User: The target is the nascent polypeptide-associated complex protein from a Nitrososphaerota archaeon.

Target sequence: MKMFRMNRDMRRMLEKMGVKIEELQNVKEVIIRTDKEEYIIKKPAVNLVKMQGTLSFEIIGGEFTKNPLEREEVPIEIKEDDVLLVAKETGVSKDEAEKVLRETNGDIALAILKIQERKSNNP

Starting nanobody, numbered sequentially along the chain: DVQLQASGGGSVQAGGSLRLSCVASQNIFSTNPSGWYRQVPGSQRERVALIVRDSILYAGSVEGRFTISRDNAKNSIYLQMNNLKPEDSAVYYCRAVYKRDYWGQGTQVTVSS

Structure prediction before any mutation:
Amino acid sequence: MKMFRMNRDMRRMLEKMGVKIEELQNVKEVIIRTDKEEYIIKKPAVNLVKMQGTLSFEIIGGEFTKNPLEREEVPIEIKEDDVLLVAKETGVSKDEAEKVLRETNGDIALAILKIQERKSNNP
Amino acid sequence: DVQLQASGGGSVQAGGSLRLSCVASQNIFSTNPSGWYRQVPGSQRERVALIVRDSILYAGSVEGRFTISRDNAKNSIYLQMNNLKPEDSAVYYCRAVYKRDYWGQGTQVTVSS
């Protein structure tokens, strides 16, 4: 971890120890997406680091922006009748039925299928 | 593999009736979530009617006017559409969920004012 912030002399020492470092040229941006956030780094220096068959990227500097992940999905209204139907047909609690309905964007049929598949895998 | 064939669409005047049919290549409707959905170009496909075993749900906009039914001997589900309105105009798709999601090819319903 600390070696990704080291100066040029440290990189040369790592290369002597069998760590190969290649500088990627003309990187315009790096985008890192998680389940909740998007990180955008413009014009960073990026090194490809190869050690014993493992590839890593060292990202240094650049203009950093952190954004919430925006979804184009319509807000989902989960109706009580839909929750009750899923719970009745699958035998799960109302809370679990609602959770799975949200995971399927309100799709009752897919929610039922998903719960049934989980029961088959968790005897 | 399961195939669904939807039919029965057409053009009718407002206040008229149509009956849609969907035939499956094998018995999948008896216990699996099955139903009818519709789509107007440029919009999301919406649920019209769903049947799961003995439970039936309708969209509020069609309740009292549409009736879903099942004939297991013919591997079929139906949608009886009464008192049709221009806003019911759409492509209607049948669906069944059995290990995966199956859709028919759609049948056009057009209701003139």

Every structure and effect on binding discussed here comes from computation rather than measurement.

What does R95L do to the nanobody?

Reply: The predicted effect is strongly negative. R95, in CDR3, forms a salt bridge with the target's D107. Leucine has no charge to pair with that carboxylate, and the mutant cannot be placed on the target with confidence. The starting design remains the reference for comparison.

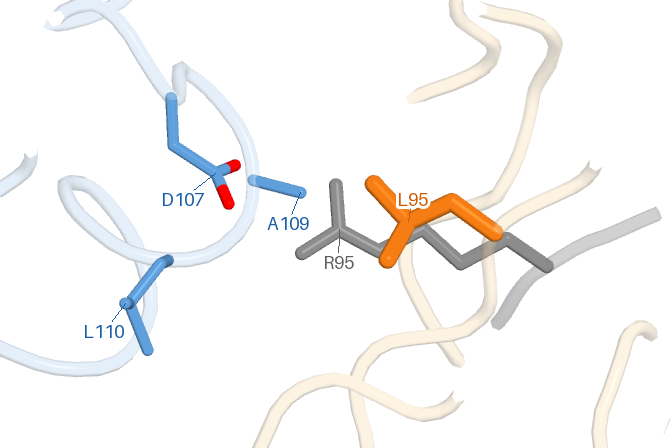
R95L is shown with target D107, A109 and L110, with the old side chain in gray, the new one in orange and target residues in blue. Throughout, dashed lines are the polar contacts of just the one model drawn; the description keeps to bonds found in a majority of the models.

User: And R95G, at the same position?

Reply: It ranks far lower than the reference. Glycine removes the side chain that reaches target D107, and again no reliable pose emerges. Since both a bulky and a minimal replacement do poorly, the missing charge is a likelier cause than size.

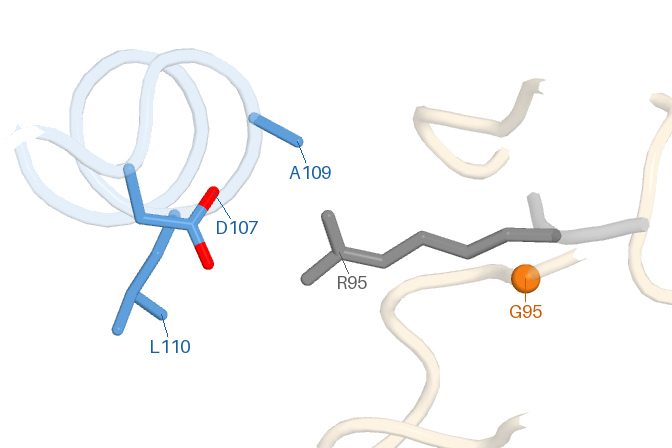
R95G is shown with target D107, A109 and L110.

User: How does K99V compare?

Reply: This mutant ranks lower. K99, also in CDR3, only grazes the target's L113 and E117. Valine gives up its length and a positive charge that may complement E117, but the mutant's pose is too uncertain to confirm that explanation.

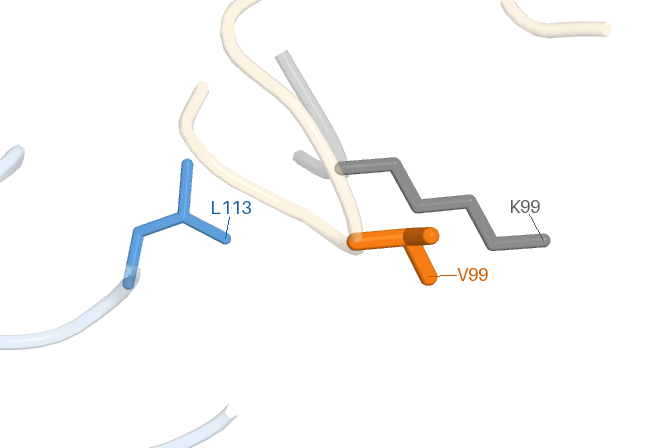
K99V is shown with target L113.

User: What happens with D101G?

Reply: Its predicted effect is negative. The CDR3 residue D101 makes only a faint contact with target L110, and the glycine mutant has no dependable pose. So small a contact explains little, though glycine could make the loop too flexible.

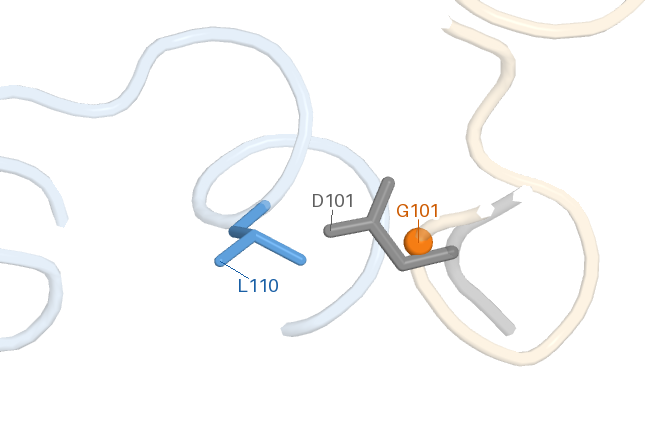
D101G is shown with target L110.

User: What about R95S?

Reply: R95S ranks lower, though by less than the leucine and glycine mutants. Serine is polar, but short and neutral, so it cannot reproduce the salt bridge with target D107. Its placement is also uncertain, and R95 stays.

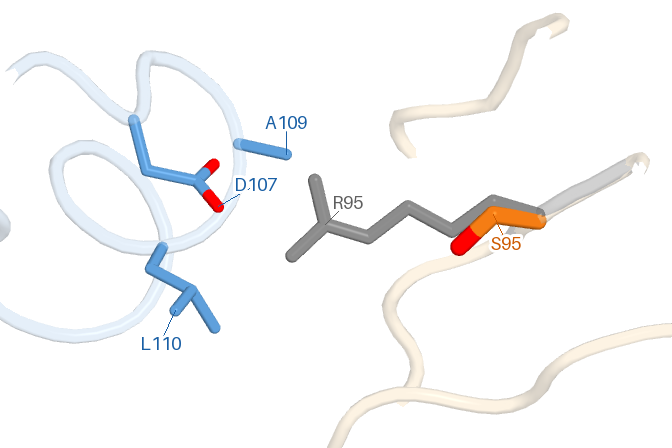
R95S, laid onto the earlier design's pose, is shown with target D107, A109 and L110.

User: How does D101S fare?

Reply: The predicted effect is positive, and this mutant becomes the reference. Serine brushes target L110 as lightly as aspartate does, while the nanobody's S55, in CDR2, gains packing against target L85. The local contacts do not explain the gain. Possibly a small neutral side chain suits a hydrophobic neighbor better than a charged one, without loosening the backbone as glycine can.

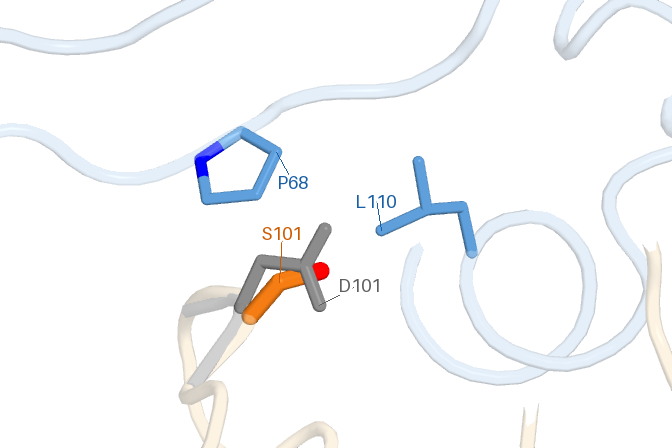
D101S is shown with target P68 and L110, with the old binder laid onto the new pose.

User: With S101 in place, what does L57I do?

Reply: It ranks lower than the new reference. Either side chain at this CDR2 position packs against target L85, but with isoleucine the nanobody's S55 loses its own contact with L85. Branching closer to the backbone may disturb how the loop sits on that helix.

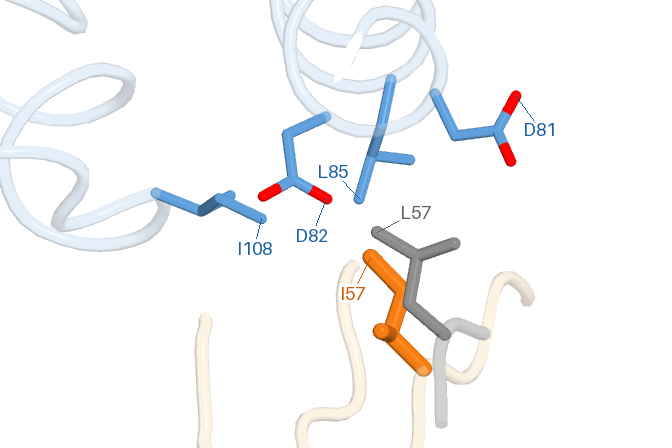
L57I is shown with target D81, D82, L85 and I108.

User: What is the prediction for V97A?

Reply: The effect is negative. V97 in CDR3 rests against the target's A109 and L113, whereas alanine keeps only L113. The smaller side chain probably leaves this hydrophobic patch underfilled.

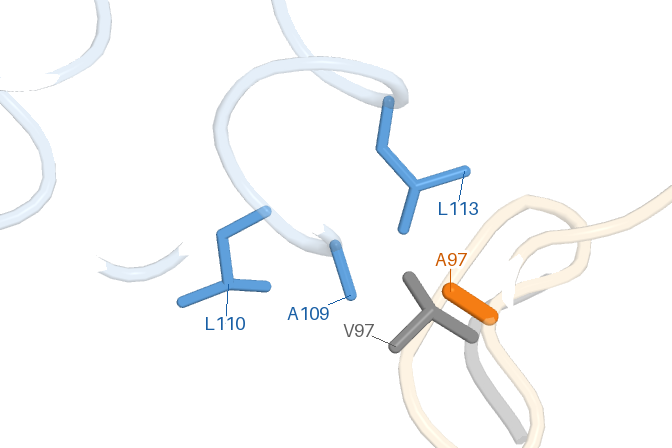
V97A is shown with target A109, L110 and L113.

User: And S101L?

Reply: That mutant ranks far lower. Leucine turns the light touch on target L110 into real packing, but the nanobody's framework residue R47 loses its contact with target I108. Bulk here may shift the whole binder, so an added hydrophobic contact need not be a net gain. S101 is kept.

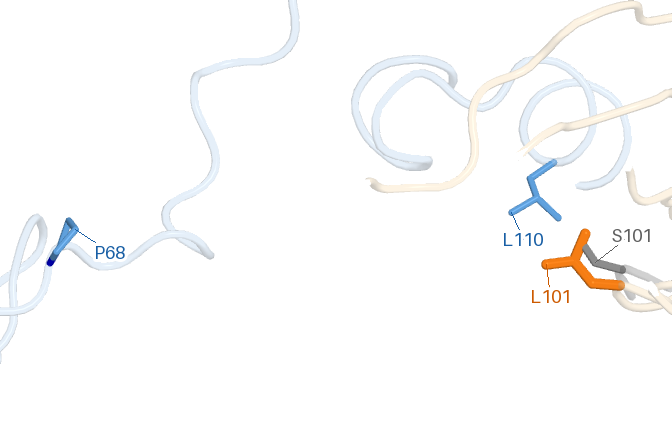
S101L is shown with target P68 and L110.

User: Where does V97I rank?

Reply: Far below the reference. Isoleucine contacts target A109 and L113 just as valine does, so the contacts alone do not account for the drop. Taken with the alanine result, it suggests a snug site that valine fills with no room for another carbon.

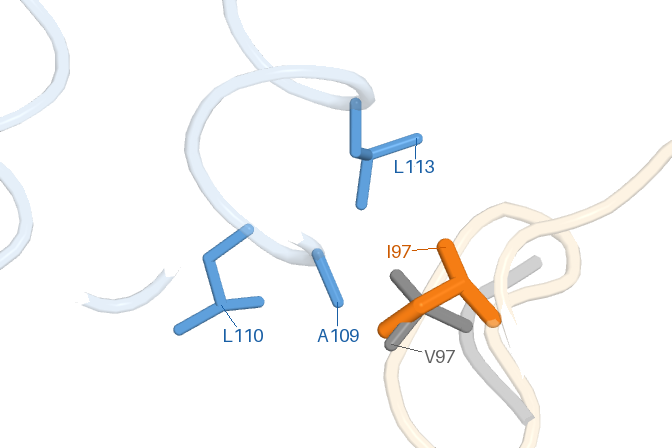
V97I is shown with target A109, L110 and L113.

User: What does L50F change?

Reply: It ranks higher and becomes the reference, with S101 carried along. L50 in CDR2 packs against target I108, while phenylalanine reaches L85, I108, A109 and I112. The nanobody's V52 loses its contact with I112, but the broad ring seems to more than compensate by covering the hydrophobic surface these helices share.

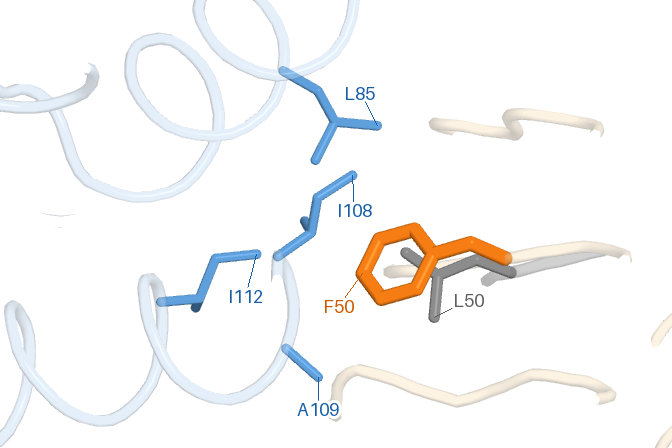
L50F is shown with target L85, I108, A109 and I112.

User: How does F50M compare with that?

Reply: The predicted effect is negative. Methionine holds on to target I108 and A109 but lets go of L85 and I112, although the nanobody's V52 regains I112. Like leucine, it appears to cover less of this patch than a flat ring does.

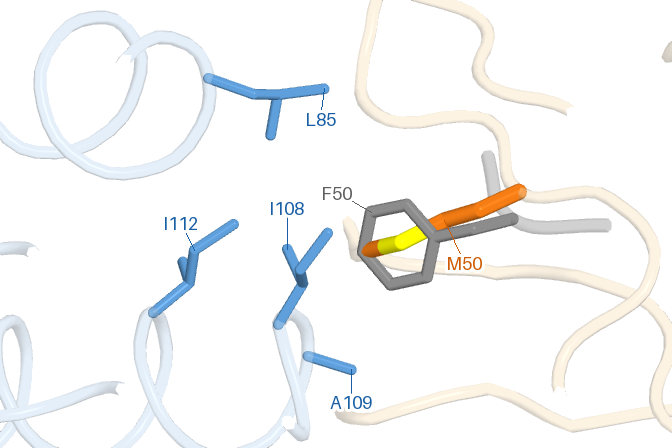
F50M is shown with target L85, I108, A109 and I112.

User: What about V52K?

Reply: This substitution ranks lower. In the reference, V52 of CDR2 packs against target E89. Lysine keeps that contact, adds a salt bridge to E89 and reaches target I112, while the nanobody's F50 loses I112. The new charge pair may not repay that loss and the cost of confining a flexible, charged side chain.

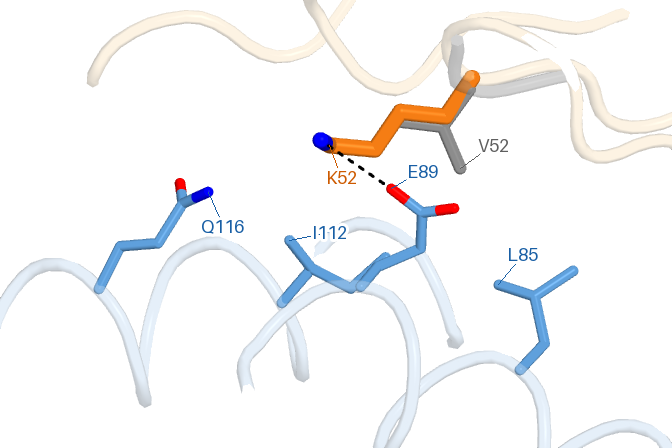
V52K is shown with target L85, E89, I112 and Q116.

User: What is the result for F50Y?

Reply: A large negative effect is predicted, and the mutant has no trustworthy pose. Tyrosine differs from phenylalanine only by a hydroxyl, but F50 lies against target L85, I108, A109 and I112, all nonpolar. That group would plausibly be crowded or buried without a hydrogen-bond partner, so F50 stays.

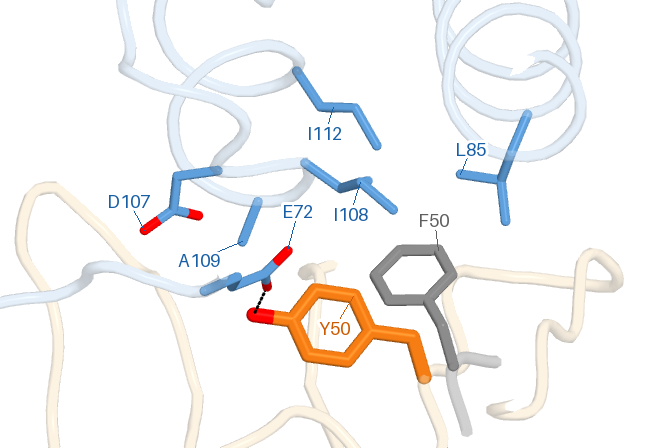
F50Y is shown with target E72, L85, D107, I108, A109 and I112.

User: How does S55A do?

Reply: It ranks about level with the reference, which is retained. The nanobody's S55 packs against target L85 and forms hydrogen bonds with K88 and E89. Alanine loses those bonds but packs against L85 and E89. The hydroxyl therefore seems dispensable, perhaps because water can satisfy the same partners.

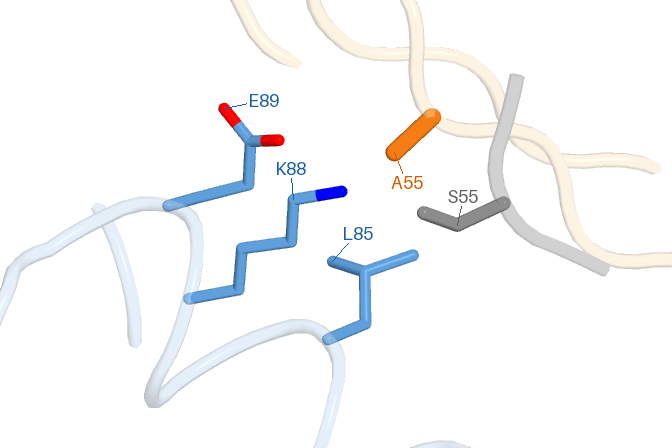
S55A is shown with target L85, K88 and E89.

User: And S55P?

Reply: Here the predicted effect is strongly negative, with no reliable placement on the target. Losing the hydroxyl's bonds to target K88 and E89 is unlikely to be the cause, since alanine is tolerated. More probably, proline's constrained backbone and missing amide hydrogen distort the CDR2 turn.

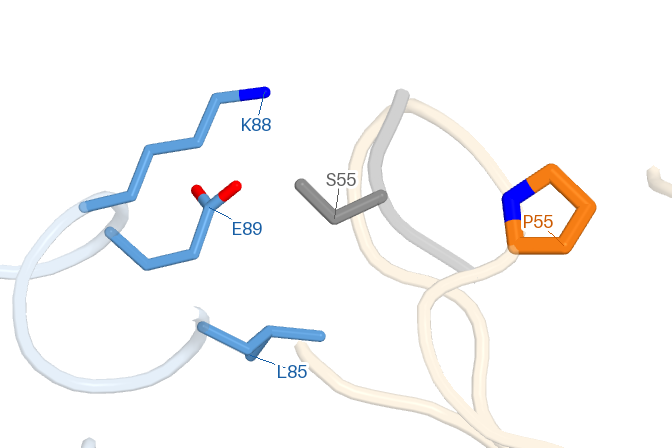
S55P, laid onto the earlier design's pose, is shown with target L85, K88 and E89.

User: What does V52Y do?

Reply: It ranks higher and takes over as the reference, keeping F50 and S101. Tyrosine retains valine's packing against target E89, adds I112 and forms a hydrogen bond with Q116. Lysine also reaches I112, so the advantage probably lies in the rigid, uncharged ring and its bond to Q116.

There are apparent costs too. The nanobody's R53 trades its salt bridge with target E89 for packing, and its R47 comes close to the like charge of target K79.

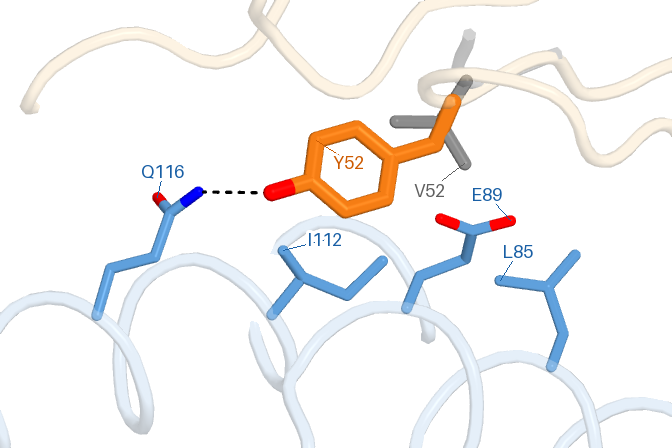
V52Y is shown with target L85, E89, I112 and Q116.

User: What about R53V?

Reply: The predicted effect is roughly neutral, so the reference keeps R53. This CDR2 arginine packs against target E89 and forms a hydrogen bond with its backbone, while valine hardly reaches it. Those contacts seem to contribute little, at least with Y52 alongside.

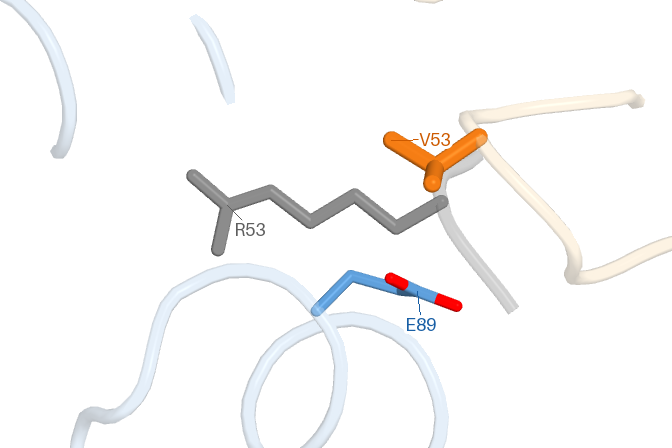
R53V is shown with target E89.

User: Which design ranks highest overall?

Reply: The L50F/V52Y/D101S mutant, which ranks far higher than the starting nanobody and has a confidently predicted interface.

Its sequence is: DVQLQASGGGSVQAGGSLRLSCVASQNIFSTNPSGWYRQVPGSQRERVAFIYRDSILYAGSVEGRFTISRDNAKNSIYLQMNNLKPEDSAVYYCRAVYKRSYWGQGTQVTVSS

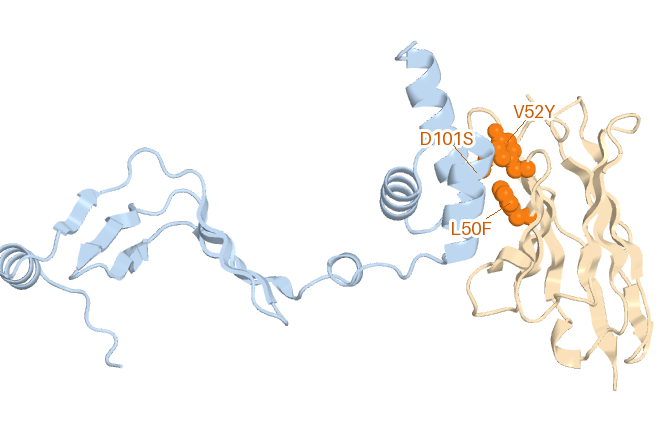
The final complex is shown with the target in pale blue, the binder in pale orange and the side chains that differ from the start as orange spheres.

User: What does this target want from a binder?

Reply: The predictions favor closely fitted cover of the target's hydrophobic helical surface, with polar contacts around it. On the nanobody, F50 lays a nonpolar ring across target L85, I108, A109 and I112. Y52 extends the cover to target E89 and bonds with Q116. V97 fits target A109 and L113, and leucine is preferred over isoleucine at position 57, against target D81, D82 and L85.

The clearest polar preference is for the nanobody's R95, paired with target D107, since every replacement tried ranks lower. Its R47 also pairs with target D82, and its P33 packs against A109 and I112, though neither is tested by substitution. At the edges, the predictions favor keeping lysine at binder position 99 and using a small, neutral serine at 101, while 53 tolerates valine and 55 tolerates alanine.

They argue against removing the charge at binder position 95, adding a hydroxyl to the ring at 50, placing lysine at 52 or proline at 55, resizing the valine at 97, and using glycine or a bulky leucine at 101. Extra contacts appear to help only when the side chain fits the space and chemistry available.